# Edits to a minibinder against a bacterial thioesterase domain-containing protein

The target is a thioesterase domain-containing protein from Bacteria.

Target sequence: MNEIIPAAPGTPDKPYFGIDIPLMRLLGLQPVHMEEGLCRTRLPANPNVVNSRGDVHGGTLMAVLDFTLSGAARSHAPLETGVITIDMSTHFLSAARGELTFEARIMRRGAKIAFCEGEARDATGTLCCVARASFKLVKLVGGD

Starting binder sequence: SDSLSLDATVDIDGEPIEIFAAVRVLSEDDDGVALYSADAPAYPDESDDDNVAVVNVDVPNLPRSDDSLRAVALLAIELVRAAYAAQ

A model of the two together, with the target as the first chain:
Amino acid sequence: MNEIIPAAPGTPDKPYFGIDIPLMRLLGLQPVHMEEGLCRTRLPANPNVVNSRGDVHGGTLMAVLDFTLSGAARSHAPLETGVITIDMSTHFLSAARGELTFEARIMRRGAKIAFCEGEARDATGTLCCVARASFKLVKLVGGD
Amino acid sequence: SDSLSLDATVDIDGEPIEIFAAVRVLSEDDDGVALYSADAPAYPDESDDDNVAVVNVDVPNLPRSDDSLRAVALLAIELVRAAYAAQ
Repeated sequence: MNEIIPAAPGTPDKPYFGIDIPLMRLLGLQPVHMEEGLCRTRLPANPNVVNSRGDVHGGTLMAVLDFTLSGAARSHAPLETGVITIDMSTHFLSAARGELTFEARIMRRGAKIAFCEGEARDATGTLCCVARASFKLVKLVGGD
Repeated sequence: SDSLSLDATVDIDGEPIEIFAAVRVLSEDDDGVALYSADAPAYPDESDDDNVAVVNVDVPNLPRSDDSLRAVALLAIELVRAAYAAQ
């Protein structure tokens, strides 16, 4: 693998770029990369989230996109900034099967609101879905 | 172009509100007729984050063109203006 994964903020108890998200842990989501304005994640093939044809459920795709988009939104200060999702739109373009990669970028950040765009692709590079979301930026609570 | 982003500022009862509209082509048929999706969040200033509005609209059956991208972006901006005016 030629990809260099930069040091992500995180610990064993906060593995998702400085926070813990039990749903993402349950899904087996892998944090891949975060830099200002960008977040990437990877969802390995998971037989527990597919229909009878092997297609990943849209709700699972939306959950991972929400997390990955929120990662882009808080990427400037991931140890100090959390989010509340205001809204998210998702368009499902092709069946999603096997390992999926997700990438999200900030489109615009205001003082308290970030607007992001993201996508999911399969291992062949096929664009499976796209999403956009707005987030209210909040201070992370409970940091130790 | 497959996408377009526009910044706008609209005046609502003397208050300037910033809007960011982002439009993309979702699909196109063989006749050059396309489906567009626009999202337009409005960013109030630092006063009250409860006054956030977001518009999402899909616009089918337009020609695949840059003019259509712009028209859909402007539509989304006008929908945000209308949402604030209804308050």

All structures and binding effects described here are predicted by computation, and none was measured experimentally.

(1) Asp39Ser and Val52Phe, made together in the starting binder, are predicted to be helpful. On binder strand 3, Asp39 lies against target Phe115 and Arg132, forming a salt bridge with the arginine and a hydrogen bond with target Ser89. Ser39 gives up the Ser89 bond but stays against the other two residues and hydrogen-bonds to Arg132. In a binder loop, Val52 meets only target Ile113, whereas the larger Phe52 also reaches Ile86. Binder Ser37 and Asn56 gain hydrogen bonds to target Arg132 and Asp87, respectively, while binder Ala22 loses its backbone bond to Arg132. This comparison cannot divide the credit between the edits. Both are carried into the template, the best design so far, from which the next variant is made.

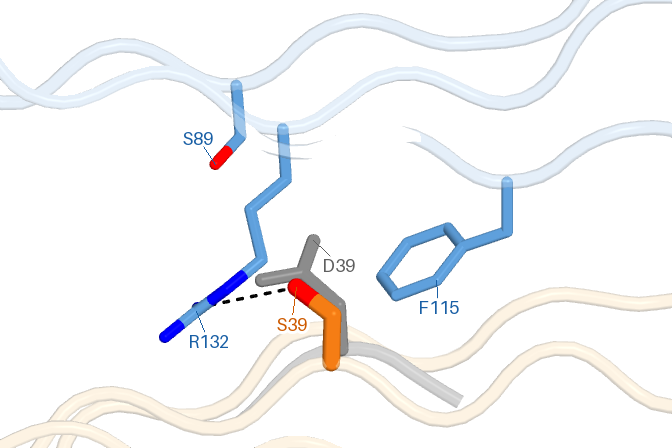
Asp39Ser, with the old side chain in gray, the new one in orange, and target Ser89, Phe115 and Arg132 in blue. In every panel, a dashed line is a polar contact in that particular model; only those that persist from model to model count as bonds in the text.

(2) The variant with Phe20Gln and Phe52Asn is far inferior by the score. In the template, Phe20 on strand 2 rests against target Met107, Arg108 and Phe115, and Phe52 covers target Ile86 and Ile113. The variant cannot be placed reliably on the target, so its contacts are unknown. Replacing both rings with polar amides may remove too much nonpolar surface at once, but neither edit can be blamed individually. The template is unchanged.

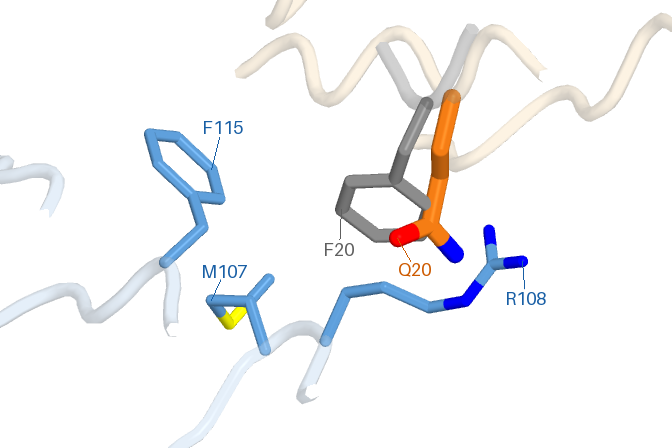
Phe20Gln near target Met107, Arg108 and Phe115, with the variant superimposed on the template's pose.

(3) Phe20Leu with Asn56His is predicted to be very harmful. Leucine keeps position 20 hydrophobic but removes the ring beside target Met107, Arg108 and Phe115. On binder strand 4, histidine replaces the amide that hydrogen-bonds to target Asp87. The modelled complex is again too uncertain to show new contacts, and either edit or both could be responsible. Neither is kept.

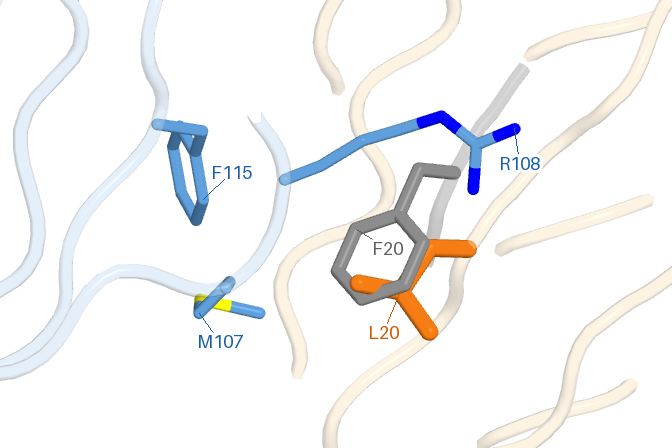
Phe20Leu, shown with target Met107, Arg108 and Phe115.

(4) The reversion Phe52Val is predicted to be harmless, leaving the design about level with the template. Valine retains the contact with target Ile113 and loses that with Ile86. The ring's extra reach therefore seems to add little, which points to Asp39Ser as the main source of the gain in variant 1. A small hydroxyl side chain may fit beside target Phe115 and Arg132 more comfortably than a carboxylate. The template keeps Phe52.

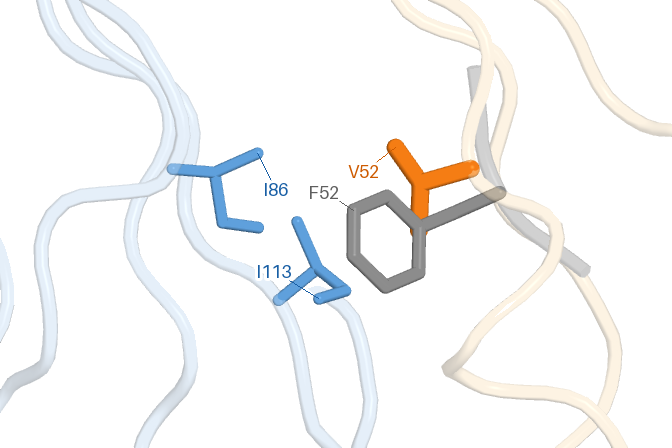
Phe52Val beside target Ile86 and Ile113.

(5) Pro41Val and Pro44Asn together give a design that is superior by the score. Pro41, on binder strand 3, sits against target Phe115, while Val41 only grazes Ile113, Phe115 and Ser134. In the following binder loop, Pro44 contacts target Ile113, and Asn44 instead makes a backbone hydrogen bond to target Lys112. Binder Asp45 now settles against target Gly110 and Ala111 and bonds to the Ala111 backbone, as binder Glu46 loses its contacts with target Ala111 and Lys112. Proline restricts the backbone and lacks an amide hydrogen, so replacing it may let this segment match the target loop more closely. Both edits enter the template, with their separate effects unresolved.

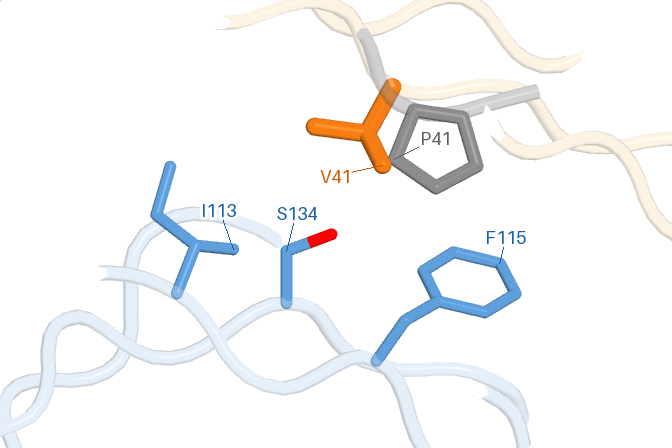
Pro41Val, shown with target Ile113, Phe115 and Ser134.

(6) Val54Tyr is predicted to be harmful. Val54, on binder strand 4, lies against target Asp87, and tyrosine keeps that contact without adding another. The contacts do not explain the loss, although a bulky ring may be awkward to accommodate where a compact, strand-favoring residue suffices. Val54 stays.

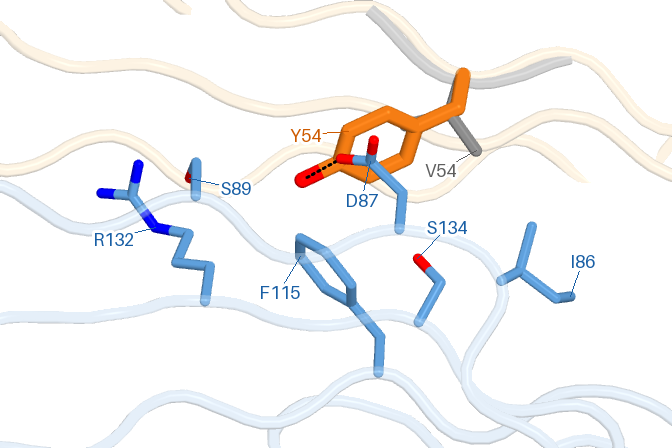
Val54Tyr among target Ile86, Asp87, Ser89, Phe115, Arg132 and Ser134.

(7) By the score, Asn44Gly is inferior to the template. The backbone hydrogen bond from Asn44 to target Lys112 disappears, and glycine makes no lasting contact in its place. Binder Asp45 also loses its hold on target Gly110 and Ala111, although binder Ser39 gains packing against target Arg132. Glycine could in principle form the same backbone bond, so its flexibility is a plausible cause of the loop's loosening. Asn44 is retained.

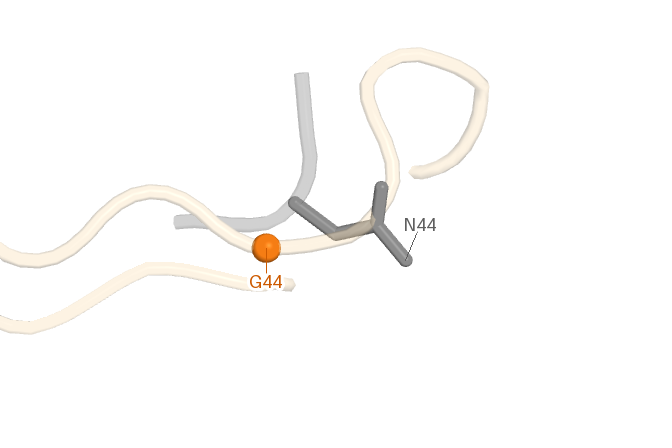
Asn44Gly, with no target residue near enough to be drawn.

(8) Phe20Asn alone is predicted to be helpful. The smaller side chain leaves target Met107 but still lies against Arg108 and Phe115. Meanwhile, binder Ala22 and Ser39 gain packing against target Arg132, and binder Val41 against target Phe115. A short residue here may allow the neighboring strands to sit closer to the target. The ring is evidently dispensable in this template, so its loss need not be what undermines variants 2 and 3, each of which carries a second edit. Asn20 joins the template.

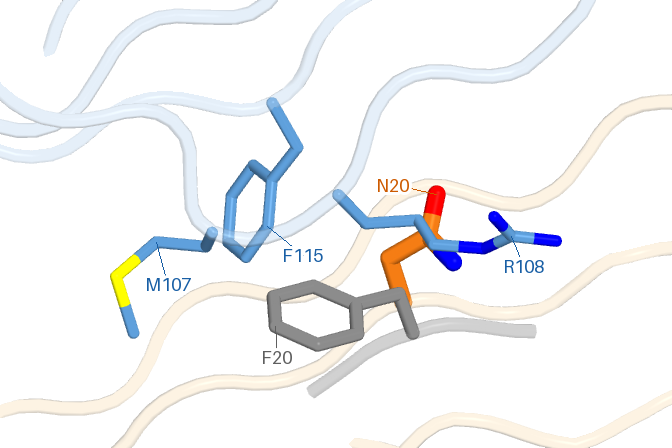
Phe20Asn beside target Met107, Arg108 and Phe115.

(9) Combining Phe52Val with Pro60Ala makes essentially no difference by the score. In this template Phe52 touches only target Ile86, and valine does the same. Position 60, on binder strand 4, has no stable target contact as either proline or alanine. As in variant 4, a smaller hydrophobic residue appears sufficient at position 52. Neither edit is adopted.

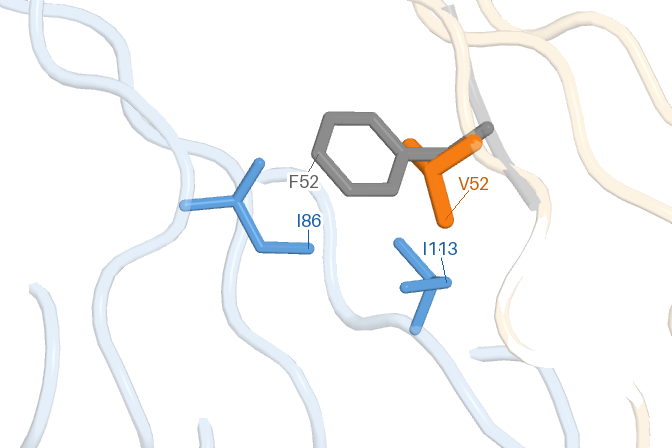
Phe52Val, shown with target Ile86 and Ile113.

(10) Arg24Lys together with Asp45His is predicted to be strongly harmful. On binder strand 2, lysine preserves the arginine's salt bridge to target Glu117 but loses its packing against Val130. Asp45 lies against target Gly110 and Ala111 and hydrogen-bonds to the backbone of Ala111 and Lys112, whereas His45 holds no steady contact. Binder Asp49 also loses its salt bridge to target Lys112. New packing by binder Val41 and Tyr43, against target Ser134 and Lys112 respectively, does not compensate. The lost loop contacts are a plausible cause, but Arg24Lys may contribute, and both edits are discarded.

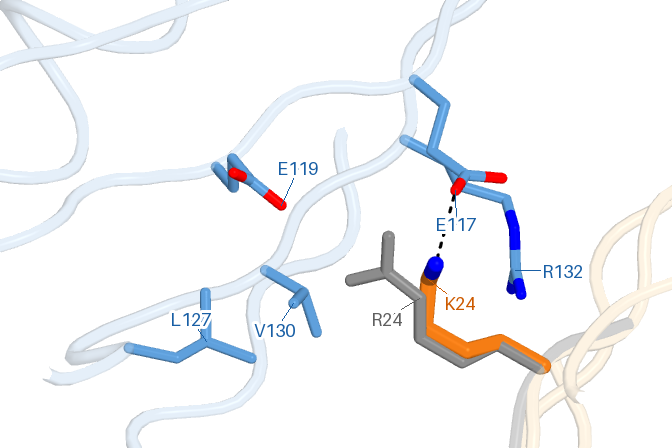
Arg24Lys with target Glu117, Glu119, Leu127, Val130 and Arg132.

(11) On its own, Pro60Ala is predicted to be harmless, with no appreciable gain. Neither residue engages the target consistently, which agrees with variant 9 and suggests that the interface does not depend on this proline. The template keeps Pro60.

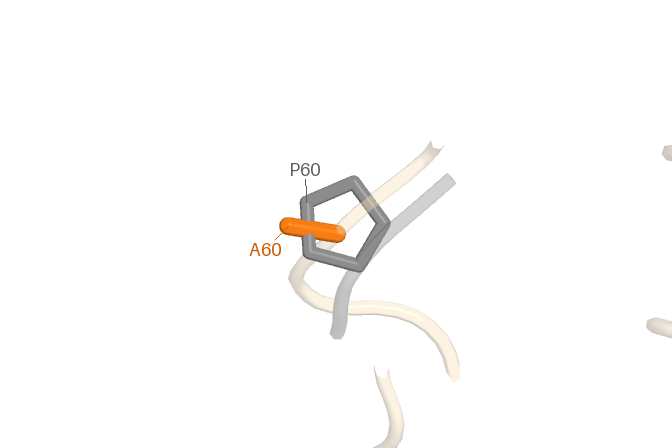
Pro60Ala, with no target residue within drawing distance.

(12) Leu4Asp paired with Pro60Ala is inferior by the score. Neither position has a stable target contact before or after, so the interface offers no explanation. Because Pro60Ala alone is neutral, Leu4Asp on binder strand 1 is the likely cause. Aspartate is charged and poorly suited to strands, and it may disturb the binder's own fold. The template stands.

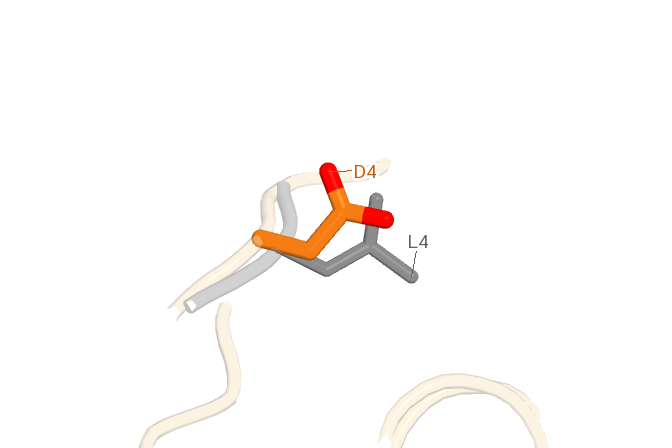
Leu4Asp, with no target residue close enough to appear.

(13) The loop edits Asp45Phe and Ser47Asp are predicted to be very harmful in combination. Phe45 loses the aspartate's packing against target Gly110 and Ala111 and its hydrogen bonds to the backbone of Ala111 and Lys112. Binder position 47 keeps its backbone bond to target Lys112. A phenyl ring cannot replace a carboxylate as a hydrogen-bond acceptor, and the parallel with variant 10 casts suspicion on position 45, although neither variant isolates it. Neither edit is carried forward.

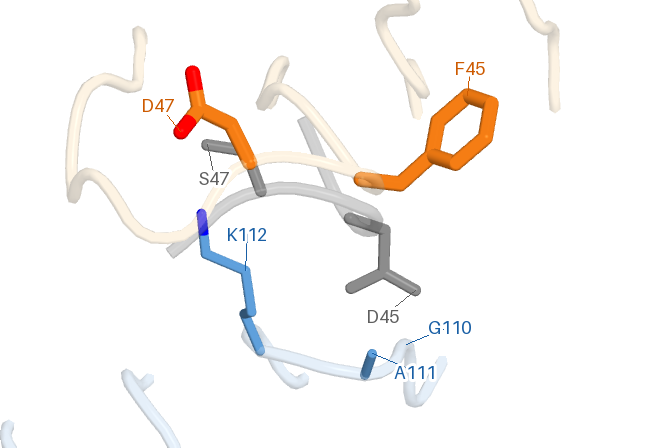
Asp45Phe and Ser47Asp beside target Gly110, Ala111 and Lys112.

(14) With Ala22Ile and Ala38Tyr, the design is far inferior by the score. Ala22, on binder strand 2, fits against target Phe115 and Arg132, and isoleucine keeps both while also reaching Met107. Position 38, on binder strand 3, only brushes target Arg132 with either side chain. The contacts leave the decline unexplained, though the added bulk may crowd the interface or the binder's interior. Both alanines remain.

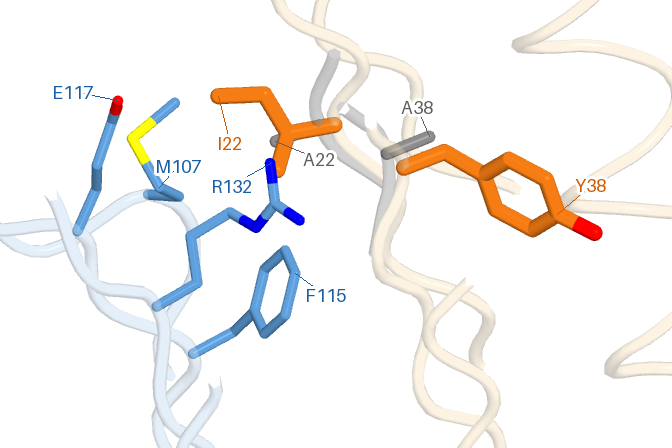
Ala22Ile and Ala38Tyr with target Met107, Phe115, Glu117 and Arg132.

(15) Ser5Ala plus Tyr43Asn is predicted to be severely harmful. In the template, Ser5 on strand 1 makes only glancing contact with target Met107, while Tyr43 on strand 3 lies against target Ile113. No dependable arrangement of the complex emerges for the variant. Losing the aromatic cover over Ile113 seems the likelier cause, but the edits are not tested separately. The template is unchanged.

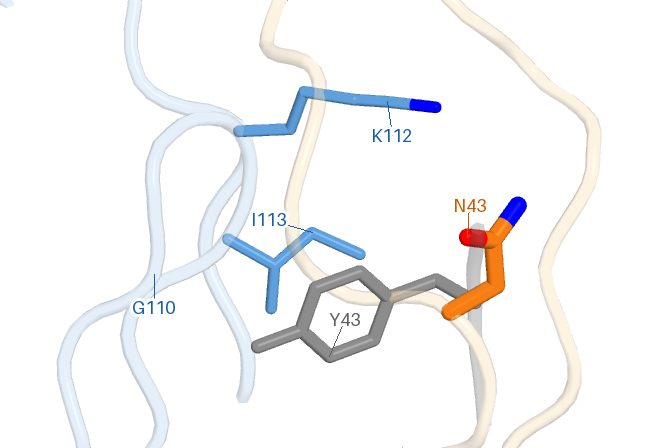
Tyr43Asn near target Gly110, Lys112 and Ile113, with the variant overlaid on the template's pose.

(16) The variant carrying Val23Glu and Ser47Thr is markedly inferior by the score. Val23, on binder strand 2, skims target Arg132, whereas Glu23 has no persistent contact. Thr47 preserves the serine's backbone bond to target Lys112. The binder as a whole shifts: its Asn20 and Ala22 leave target Phe115, and Ala22 also leaves Arg132. Binder Glu18, Asn20 and Leu26 gain packing against target Arg108, Met107 and Leu93, respectively. These contacts appear to be a poor exchange for those around Phe115, although which edit drives the shift is unknown. Both are dropped.

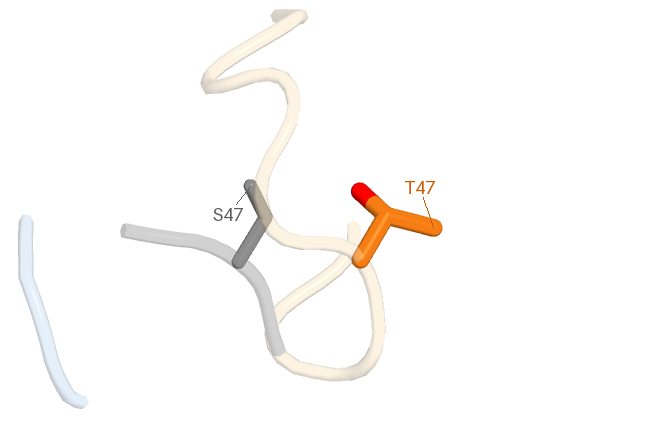
Ser47Thr, with no target residue near enough to be shown.

(17) Asn20Glu is predicted to be very harmful. Glutamate keeps the asparagine's contacts with target Arg108 and Phe115 and adds a salt bridge to Arg108, as does binder Asp7. These apparently favorable contacts do not account for the outcome. With binder Asp7 and Glu18 already near that arginine, another carboxylate may concentrate too much negative charge, or be costly to bury beside target Phe115. Asn20 is retained.

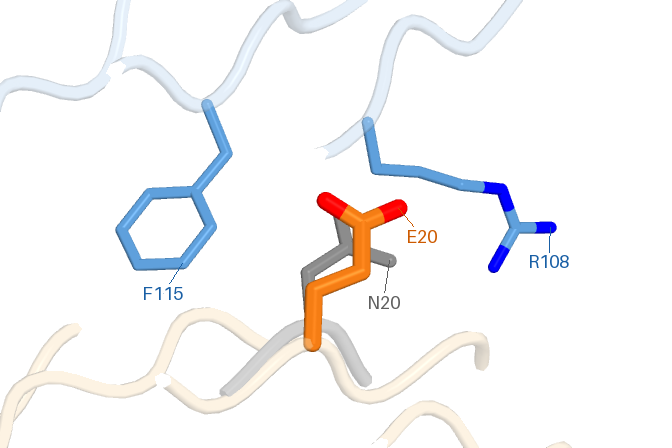
Asn20Glu beside target Arg108 and Phe115.

The best design overall is variant 8, which carries Phe20Asn, Asp39Ser, Pro41Val, Pro44Asn and Val52Phe. It is far superior to the starting binder by the score, and its interface is predicted with confidence.

Final binder sequence: SDSLSLDATVDIDGEPIEINAAVRVLSEDDDGVALYSASAVAYNDESDDDNFAVVNVDVPNLPRSDDSLRAVALLAIELVRAAYAAQ

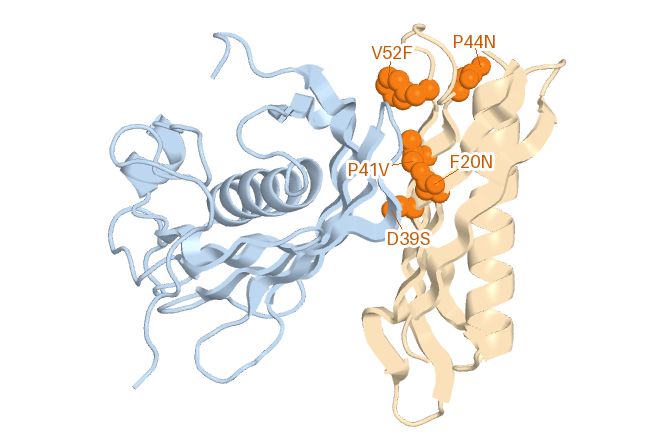
The whole final complex, with the target in pale blue, the binder in pale orange, and side chains that differ from the start as orange spheres.

Against this target, the predictions favor binder strands that present compact side chains to the patch around target Phe115 and Arg132. The best-supported choices are short, neutral, polar residues, namely asparagine at position 20 and serine at 39, accompanied by Ala22, Ser37 and Val41. Around them, binder Glu18, Arg24 and Asp50 pair with the opposite charges of target Arg108, Glu117 and Lys136, and binder Asn56 and Asp58 hydrogen-bond to target Asp87 and His91. Nonpolar cover comes from binder Tyr43 on target Ile113, binder Leu26 on target His91, and either phenylalanine or valine at position 52 on target Ile86. Most of these surrounding roles rest on modelled contacts rather than isolated edits.

The predictions also favor a binder loop that hydrogen-bonds along target Gly110 to Lys112, through the backbone of Asn44, Ser47 and Asp49 and the side chain of Asp45. They disfavor glycine at binder position 44, glutamate at 20, tyrosine at 54 and, probably for the sake of the fold, aspartate at 4. Paired edits suggest more tentatively that a design should avoid replacing Asp45 or Tyr43, enlarging Ala22 and Ala38 together, or placing a charge at position 23. An added salt bridge or a larger side chain is not in itself a sign of stronger predicted binding.